The binder covers a largely helical surface of YafQ, a bacterial mRNA interferase. One target helix presents a tryptophan, tyrosines and a glutamate around a low patch of alanine and glycine. Another carries lysines beside a leucine, and a neighbouring strand adds leucine and methionine.

Target sequence: MYTLRMQGKFKRDLKLCAKRGYDMSLMWYAAGMLYETGILPPMYLTHRLKGKFSGYYECHITPDWLLIWYISGNEIVFVSTGTHSDLLDR

The binder is a nanobody (VHH) of 116 residues, with this starting sequence: EVQLVESGGGLVQPGRSLTLSCAASGFTFVVSRMGWYRQAPGKQRELVAAIQMDFTEYADSVKGRFTISRDNAKNSIYLQMNSLRPEDTALYYCAARDPLRGRDYWGQGTQVTVSS

The two are predicted to dock like this:
């Protein structure tokens, strides 16, 4: 089991996703799996980010809905979530 | 086996306070949506307050008077009820929705009666 933590940006991103009508249960399902094991099934297409985001993980909750986190010890820190445009300038 | 055990109900005078507690087990508490619902005789069950991680939601009728909170170390949620009114008289239920299990779970309820 991991400790979960949310950064301020992530909390704001979640509010935006909810306002847009996203199915937030999909986000909490992914968070629950990360809490229990620290990993997601292959269909989430989890990978490490490079460059200035080196050390972070990214997955796809849906094709256009990204989730970004990092792991520090036994802690999972959620950094941001949203569409590709919202997070990566495209 | 999922268990939700409410406590803290009772008879109080208007204007006084009560704290309800719900101890939870058997599901993934940290990511679950937890909440308090209430049902008065002859009325439909209604949401009072809900919490999921750091996010809270309140019924308009209780905003500013009631506060929901959670303690992950104790797998518990609480409802601090201040400035109680006779209209708050109801059976209060703890409820949970575990996103990994996809089901709603309900406690047996604890009675709150606000009367002179």

Numbering runs sequentially along each chain and follows no antibody scheme. At the start, CDR1 sets Thr28, Val30 and Val31 against the region around target Tyr35. CDR2 residues 52 to 55 reach from target Trp28 to the lysines, while Pro99 and Leu100 of CDR3 lie along the helix between target Trp28 and Glu36.

Every structure and every verdict on binding here is computed, not measured. Each mutant is compared with its parent, the best design up to that point.

## Mutant 1: Asp54Phe

Introduced into the starting design, Asp54Phe produces a predicted gain in binding. The CDR2 aspartate touches target Met6 and forms a salt bridge with Lys11. Phenylalanine gives up the bridge but keeps both neighbours and reaches target Leu14 and Lys15. Binder Phe55 trades target Met6 and Lys11 for Ala18, and binder Arg101 pairs with target Glu36. Lysines have long hydrocarbon stems, and covering them probably repays more than an exposed ion pair. This mutant becomes the parent.

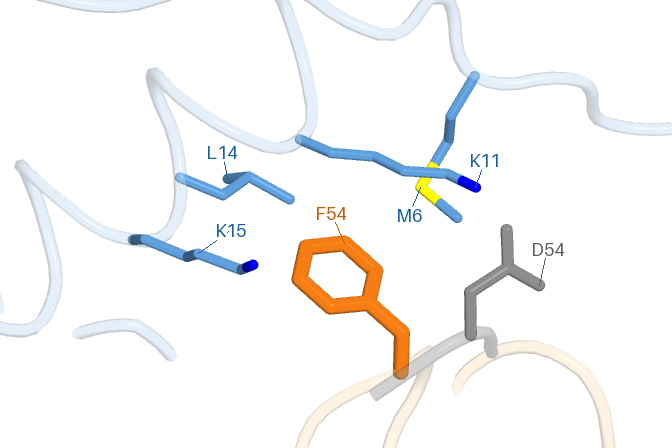
Asp54Phe, with the old side chain in gray, the new one in orange, and target Met6, Lys11, Leu14 and Lys15 in blue. In every panel, a dashed line is a polar contact in that particular model; a bond that most other predictions lack is treated as absent in the text.

## Mutant 2: Val30Met

For Val30Met, predicted affinity is compromised. In CDR1, valine rests against target Leu4 and Tyr35, whereas methionine keeps only Leu4. Binder Thr28 also loses its hydrogen bond to target Glu36, although binder Leu100 gains target Met33. The longer side chain may unsettle the loop, and valine is retained.

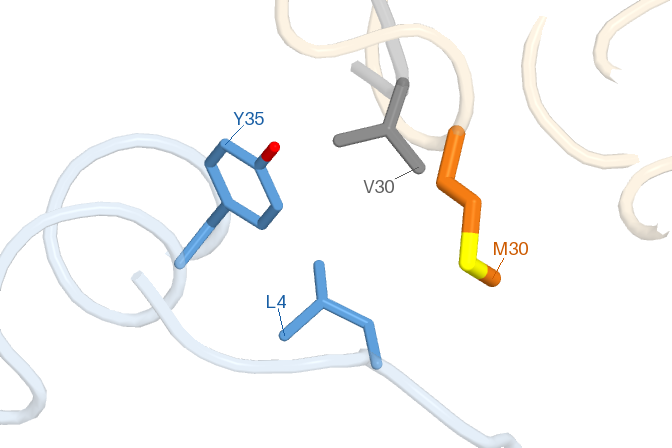
Val30Met beside target Leu4 and Tyr35.

## Mutant 3: Arg101Asn

As far as modelled binding goes, Arg101Asn is about neutral. The CDR3 arginine forms a salt bridge with target Glu36, while asparagine finds no lasting partner. Binder Leu100 meanwhile exchanges target Glu36 for Met33. The bridge appears to be worth little, as is common where water competes for both charges. The parent is unchanged.

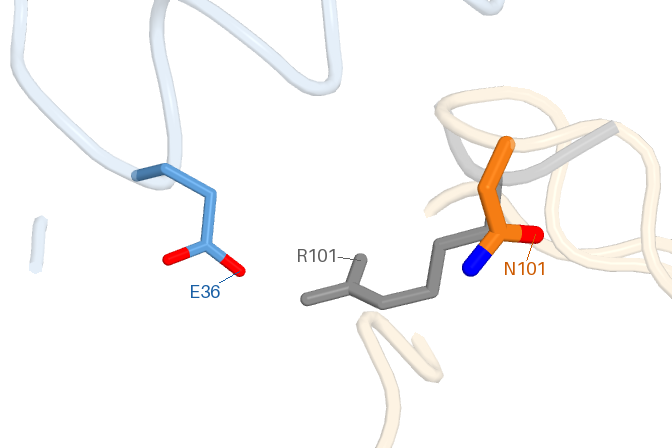
Arg101Asn with target Glu36.

## Mutant 4: Leu100Gly

Leu100Gly in the binder is predicted to weaken binding greatly. Leucine in CDR3 covers target Tyr29, Gly32 and Glu36, but glycine only grazes Tyr29. Binder Pro99 picks up that tyrosine, while the Arg101 bridge and the contact of Val30 with target Leu4 lapse. A glycine in a helix leaves a hollow, and the one at target Gly32 probably needs a binder side chain to fill it. Leucine stays.

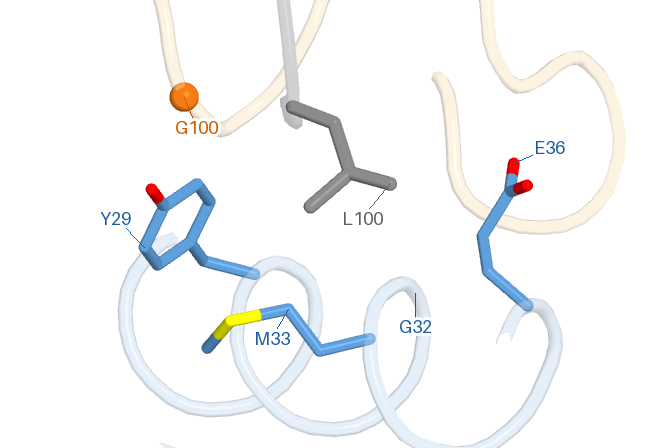
Leu100Gly against target Tyr29, Gly32, Met33 and Glu36.

## Mutant 5: Phe55Val

Placed in the parent, Phe55Val produces a large loss in computed binding. The CDR2 ring lies among target Leu14, Lys15, Ala18 and Trp28. With valine the binder cannot be placed reliably, so its new contacts are unknown. A short branched side chain is presumably unable to span this nonpolar site, and phenylalanine is kept.

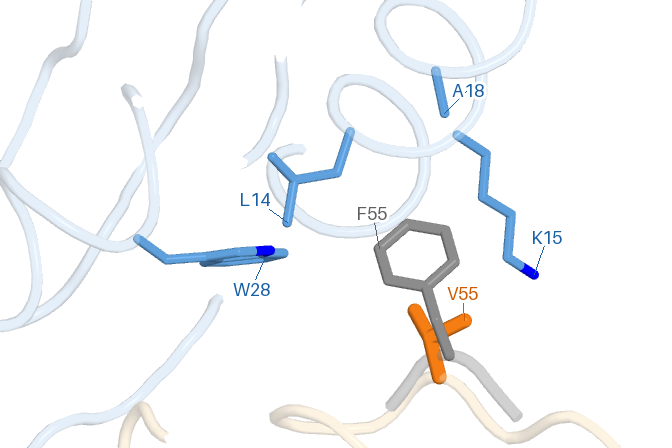
Phe55Val among target Leu14, Lys15, Ala18 and Trp28.

## Mutant 6: Thr28Met/Phe55Tyr

For Thr28Met/Phe55Tyr, expected affinity is severely compromised. In the parent, Thr28 of CDR1 touches target Tyr35 and hydrogen-bonds to Glu36, but the mutant yields no dependable model of the complex. Methionine removes a hydroxyl from a polar contact, while tyrosine brings one into the mostly nonpolar site of binder Phe55. Either could be costly, and this pair cannot separate them. Neither is carried forward.

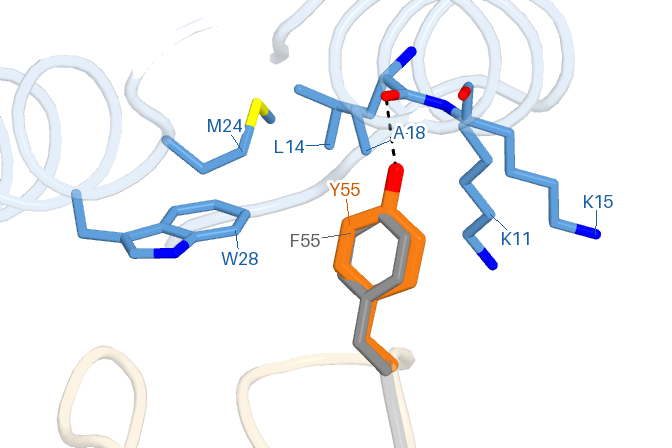
The Phe55Tyr substitution with target Lys11, Leu14, Lys15, Ala18, Met24 and Trp28.

## Mutant 7: Val31Leu

In terms of predicted binding, Val31Leu is detrimental. This CDR1 valine sits over target Ala31 and Gly32. Leucine keeps both and adds target Tyr35, while binder Val30 loses target Leu4 and binder Leu100 gains target Met33. Such small target residues allow a close approach, so extra bulk may hold the loop away even as it touches more. Valine remains.

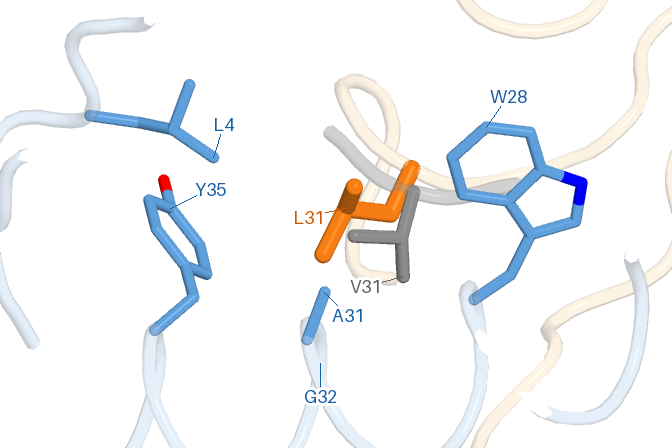
Val31Leu with target Leu4, Trp28, Ala31, Gly32 and Tyr35.

## Mutant 8: Phe54Glu/Pro99Trp

Phe54Glu/Pro99Trp sharply weakens modelled binding. Glutamate forms salt bridges with target Lys11 and Lys15 but abandons the ring's contacts with Met6 and Leu14. In CDR3, tryptophan keeps proline's contact with target Trp28 and adds Ser25, and binder Gln52 loses its hydrogen bond to that Trp28. The result fits a preference for nonpolar cover at position 54, though the bulky tryptophan may equally be responsible. The parent stands.

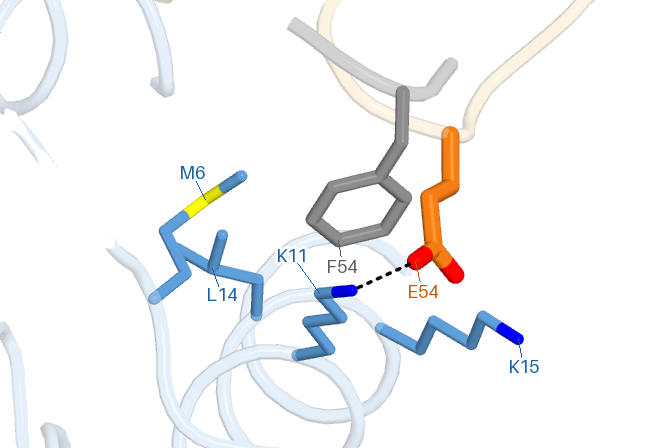
The Phe54Glu substitution with target Met6, Lys11, Leu14 and Lys15.

## Mutant 9: Gln52Val/Leu100Arg

Introduced together, Gln52Val/Leu100Arg produce a large predicted loss in binding. Valine still touches target Trp28 but lacks glutamine's hydrogen bond. Arginine lies along target Tyr29, Gly32 and Met33 and takes over the Glu36 salt bridge from binder Arg101, while binder Pro99 gains target Tyr29. Partly burying a charge, or branching at position 52, could account for the loss. Both substitutions are dropped.

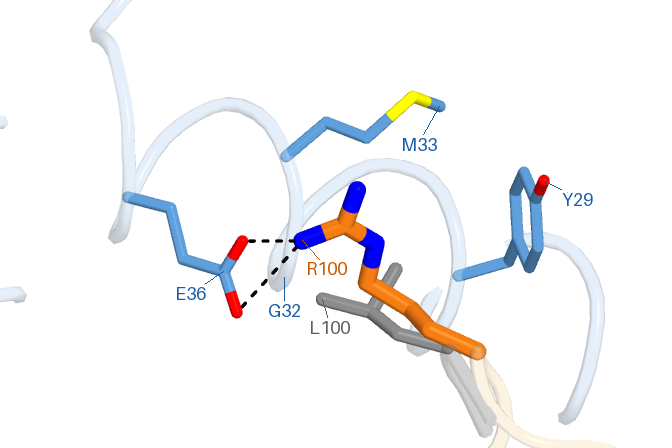
The Leu100Arg substitution with target Tyr29, Gly32, Met33 and Glu36.

## Mutant 10: Met53Gly/Leu100Met

For Met53Gly/Leu100Met, computed affinity is improved. Binder Met53 touches target Met6 and Trp28, whereas glycine merely brushes the latter. Binder Met100 keeps target Tyr29 and Gly32 and exchanges Glu36 for Met33. Binder Val31 now reaches target Trp28, and the Gln52 hydrogen bond and Arg101 bridge disappear. Glycine may let CDR2 settle, or flexible methionine may follow the helix better, but neither effect is isolated. Both substitutions enter the new parent.

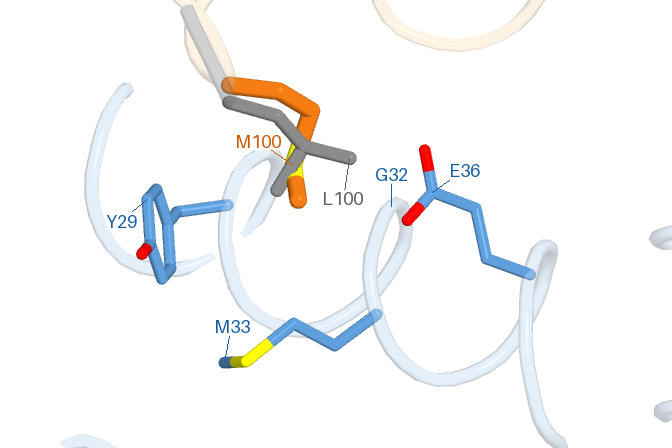
The Leu100Met substitution with target Tyr29, Gly32, Met33 and Glu36.

## Mutant 11: Gln52Ile

As far as predicted binding goes, Gln52Ile is unfavourable. Both side chains rest against target Trp28, and this parent has no hydrogen bond there to lose. However, binder Phe55 parts from that tryptophan and binder Val30 from target Leu4, while binder Pro99 gains target Tyr29. Branching near the backbone may disturb how CDR2 fits around the indole. Glutamine is retained.

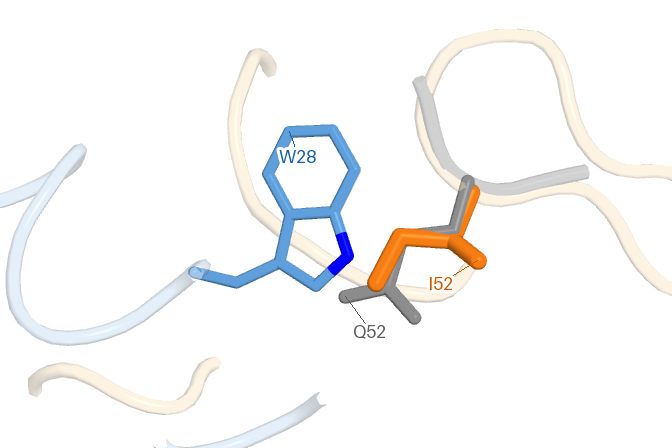
Gln52Ile beside target Trp28.

## Mutant 12: Val31Pro

Val31Pro in the binder is expected to weaken binding severely. Valine now meets target Trp28, Ala31 and Gly32, but the proline mutant has no trustworthy bound arrangement. Proline restricts the backbone and removes its amide hydrogen, which could distort CDR1 where it approaches the helix. The substitution is discarded.

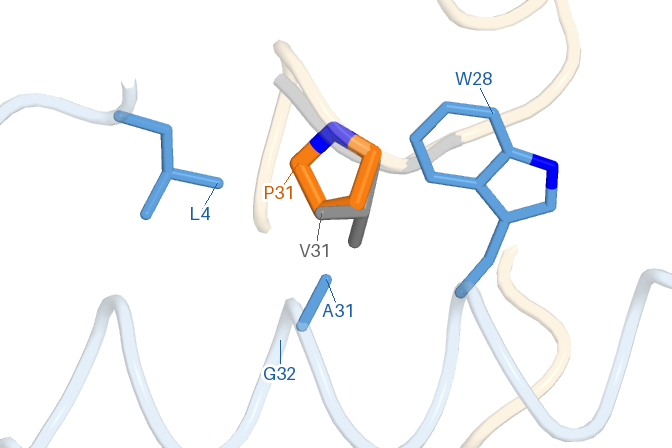
Val31Pro laid onto the parent's pose, with target Leu4, Trp28, Ala31 and Gly32.

## Mutant 13: Val30Leu

Introduced into the parent, Val30Leu produces a large drop in computed binding. Leucine touches target Leu4 and Tyr35 just as valine does, and nothing changes elsewhere, so the contacts do not explain the result. Valine stays in place.

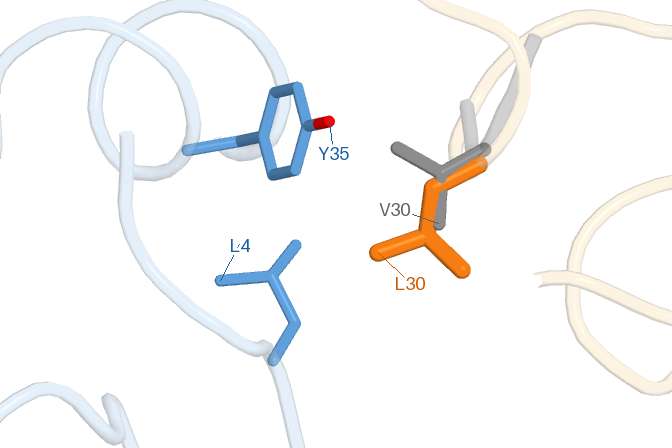
Val30Leu beside target Leu4 and Tyr35.

## Mutant 14: Val30Met/Val31Arg

For Val30Met/Val31Arg, predicted affinity is heavily compromised. The parent's valines cover target Leu4, Trp28, Ala31, Gly32 and Tyr35, but the mutant's position is too uncertain to assign contacts. Methionine alone is unfavourable in an earlier parent, and arginine plausibly adds the cost of a long, charged group at a close nonpolar contact. Neither is kept.

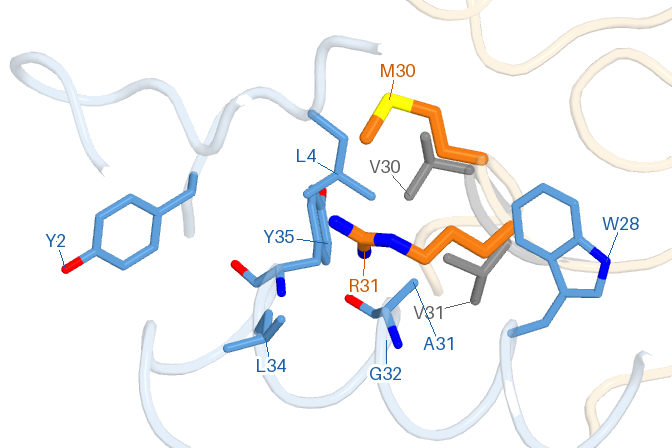
Val30Met/Val31Arg laid onto the parent's pose, with target residues including Leu4, Trp28, Ala31, Gly32 and Tyr35.

## Mutant 15: Pro99Ala

For modelled binding, Pro99Ala is beneficial. Proline leans on target Trp28, whereas alanine only skims Trp28 and Tyr29, and binder Val30 loses target Leu4. These changes offer no evident reason for the gain. Releasing proline's constraint on the backbone may help CDR3 seat the adjacent Met100. This mutant becomes the parent.

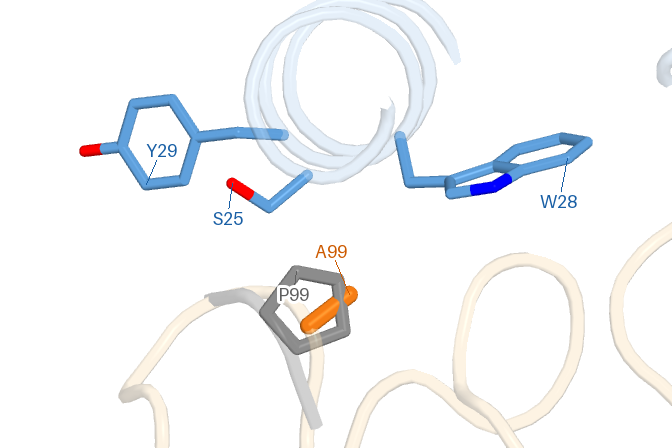
Pro99Ala near target Ser25, Trp28 and Tyr29.

## Mutant 16: Thr28Asn

Thr28Asn in the binder greatly weakens predicted binding. Asparagine stays against target Tyr35 but does not reproduce threonine's hydrogen bond to Glu36. Binder Val30, Val31 and Phe55 lose target Tyr35, Gly32 and Met24, respectively, while binder Met100 and Arg101 engage target Glu36. Such scattered changes suggest that threonine helps position the whole binder, and it is retained.

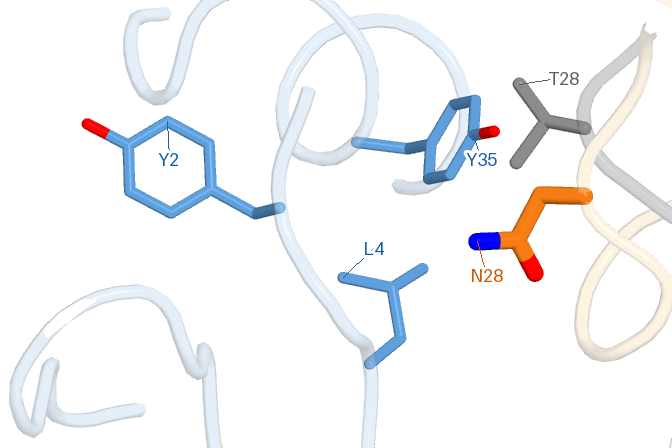
Thr28Asn, with the parent laid onto the mutant's pose, near target Tyr2, Leu4 and Tyr35.

## Mutant 17: Val31Tyr

Placed in the parent, Val31Tyr produces a large loss in expected binding. No reliable complex emerges to compare with valine's fit against target Trp28, Ala31 and Gly32. The ring is probably too large for the space, in keeping with the milder penalty for leucine. The parent is unchanged.

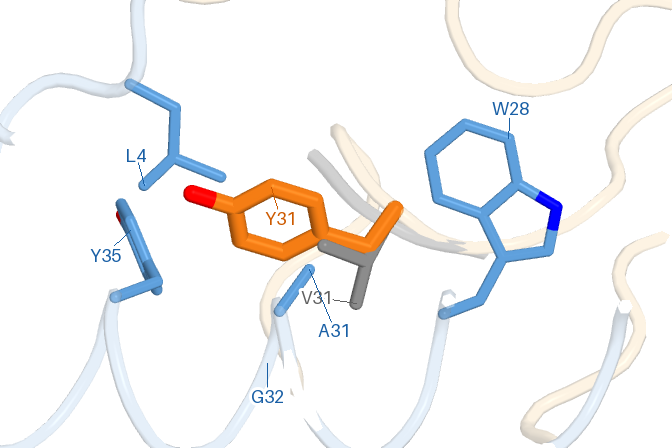
Val31Tyr laid onto the parent's pose, with target Leu4, Trp28, Ala31, Gly32 and Tyr35.

## Mutant 18: Thr28Met

For Thr28Met alone, computed affinity is severely compromised. Methionine spreads over target Gly32, Tyr35 and Glu36, and binder Val30 regains target Leu4, but the hydrogen bond to Glu36 is gone. Asparagine forfeits the same bond, which suggests that neither added surface nor polarity alone replaces a well-placed hydroxyl. Threonine stays.

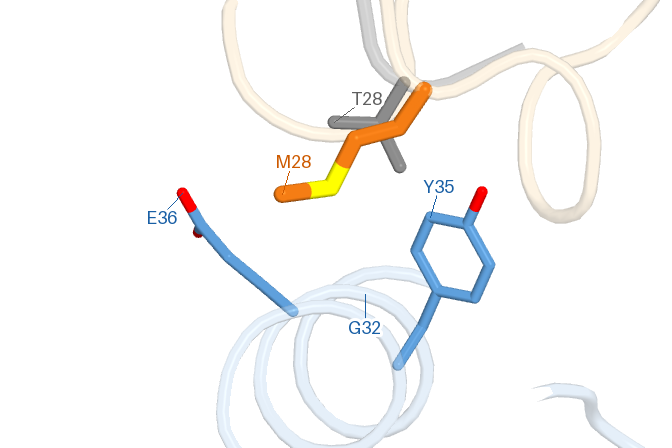
Thr28Met against target Gly32, Tyr35 and Glu36.

## What the YafQ surface asks of a binder

The best design overall is mutant 15, which carries Met53Gly/Asp54Phe/Pro99Ala/Leu100Met. It is predicted to bind far better than the starting design, and its interface is modelled with confidence.

Final sequence: EVQLVESGGGLVQPGRSLTLSCAASGFTFVVSRMGWYRQAPGKQRELVAAIQGFFTEYADSVKGRFTISRDNAKNSIYLQMNSLRPEDTALYYCAARDAMRGRDYWGQGTQVTVSS

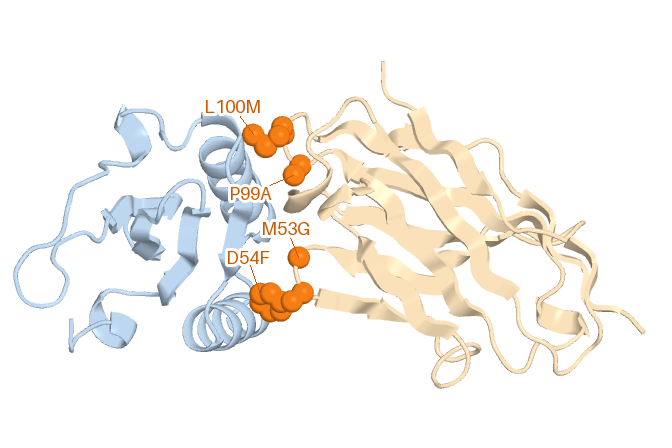
The final complex, with the target in pale blue, the binder in pale orange and the side chains that differ from the start as orange spheres.

The predictions favour a mainly nonpolar interface built from all three binder loops. In CDR2, Phe54 covers target Met6, Leu14 and the flanking lysines, and Phe55 spans from target Leu14, Lys15 and Ala18 to Met24 and Trp28. In CDR3, position 100 calls for a sizeable nonpolar side chain, methionine or leucine, over target Tyr29 and Gly32. CDR1 does best with compact valines at 30 and 31, against target Tyr35 and the low Ala31 and Gly32 patch, and with Thr28 supplying a hydrogen bond to target Glu36. Around target Trp28, the favoured binder residues are glutamine at 52, alanine at 99 and glycine at 53, the last tested only alongside Met100.

The same predictions argue against enlarging either CDR1 valine, placing proline at 31 or isoleucine at 52, replacing Thr28, or cutting back the side chains at 55 and 100. They give little reward for salt bridges to the target's lysines or Glu36. On this surface, a close fit appears to matter more than paired charges or a longer list of contacts.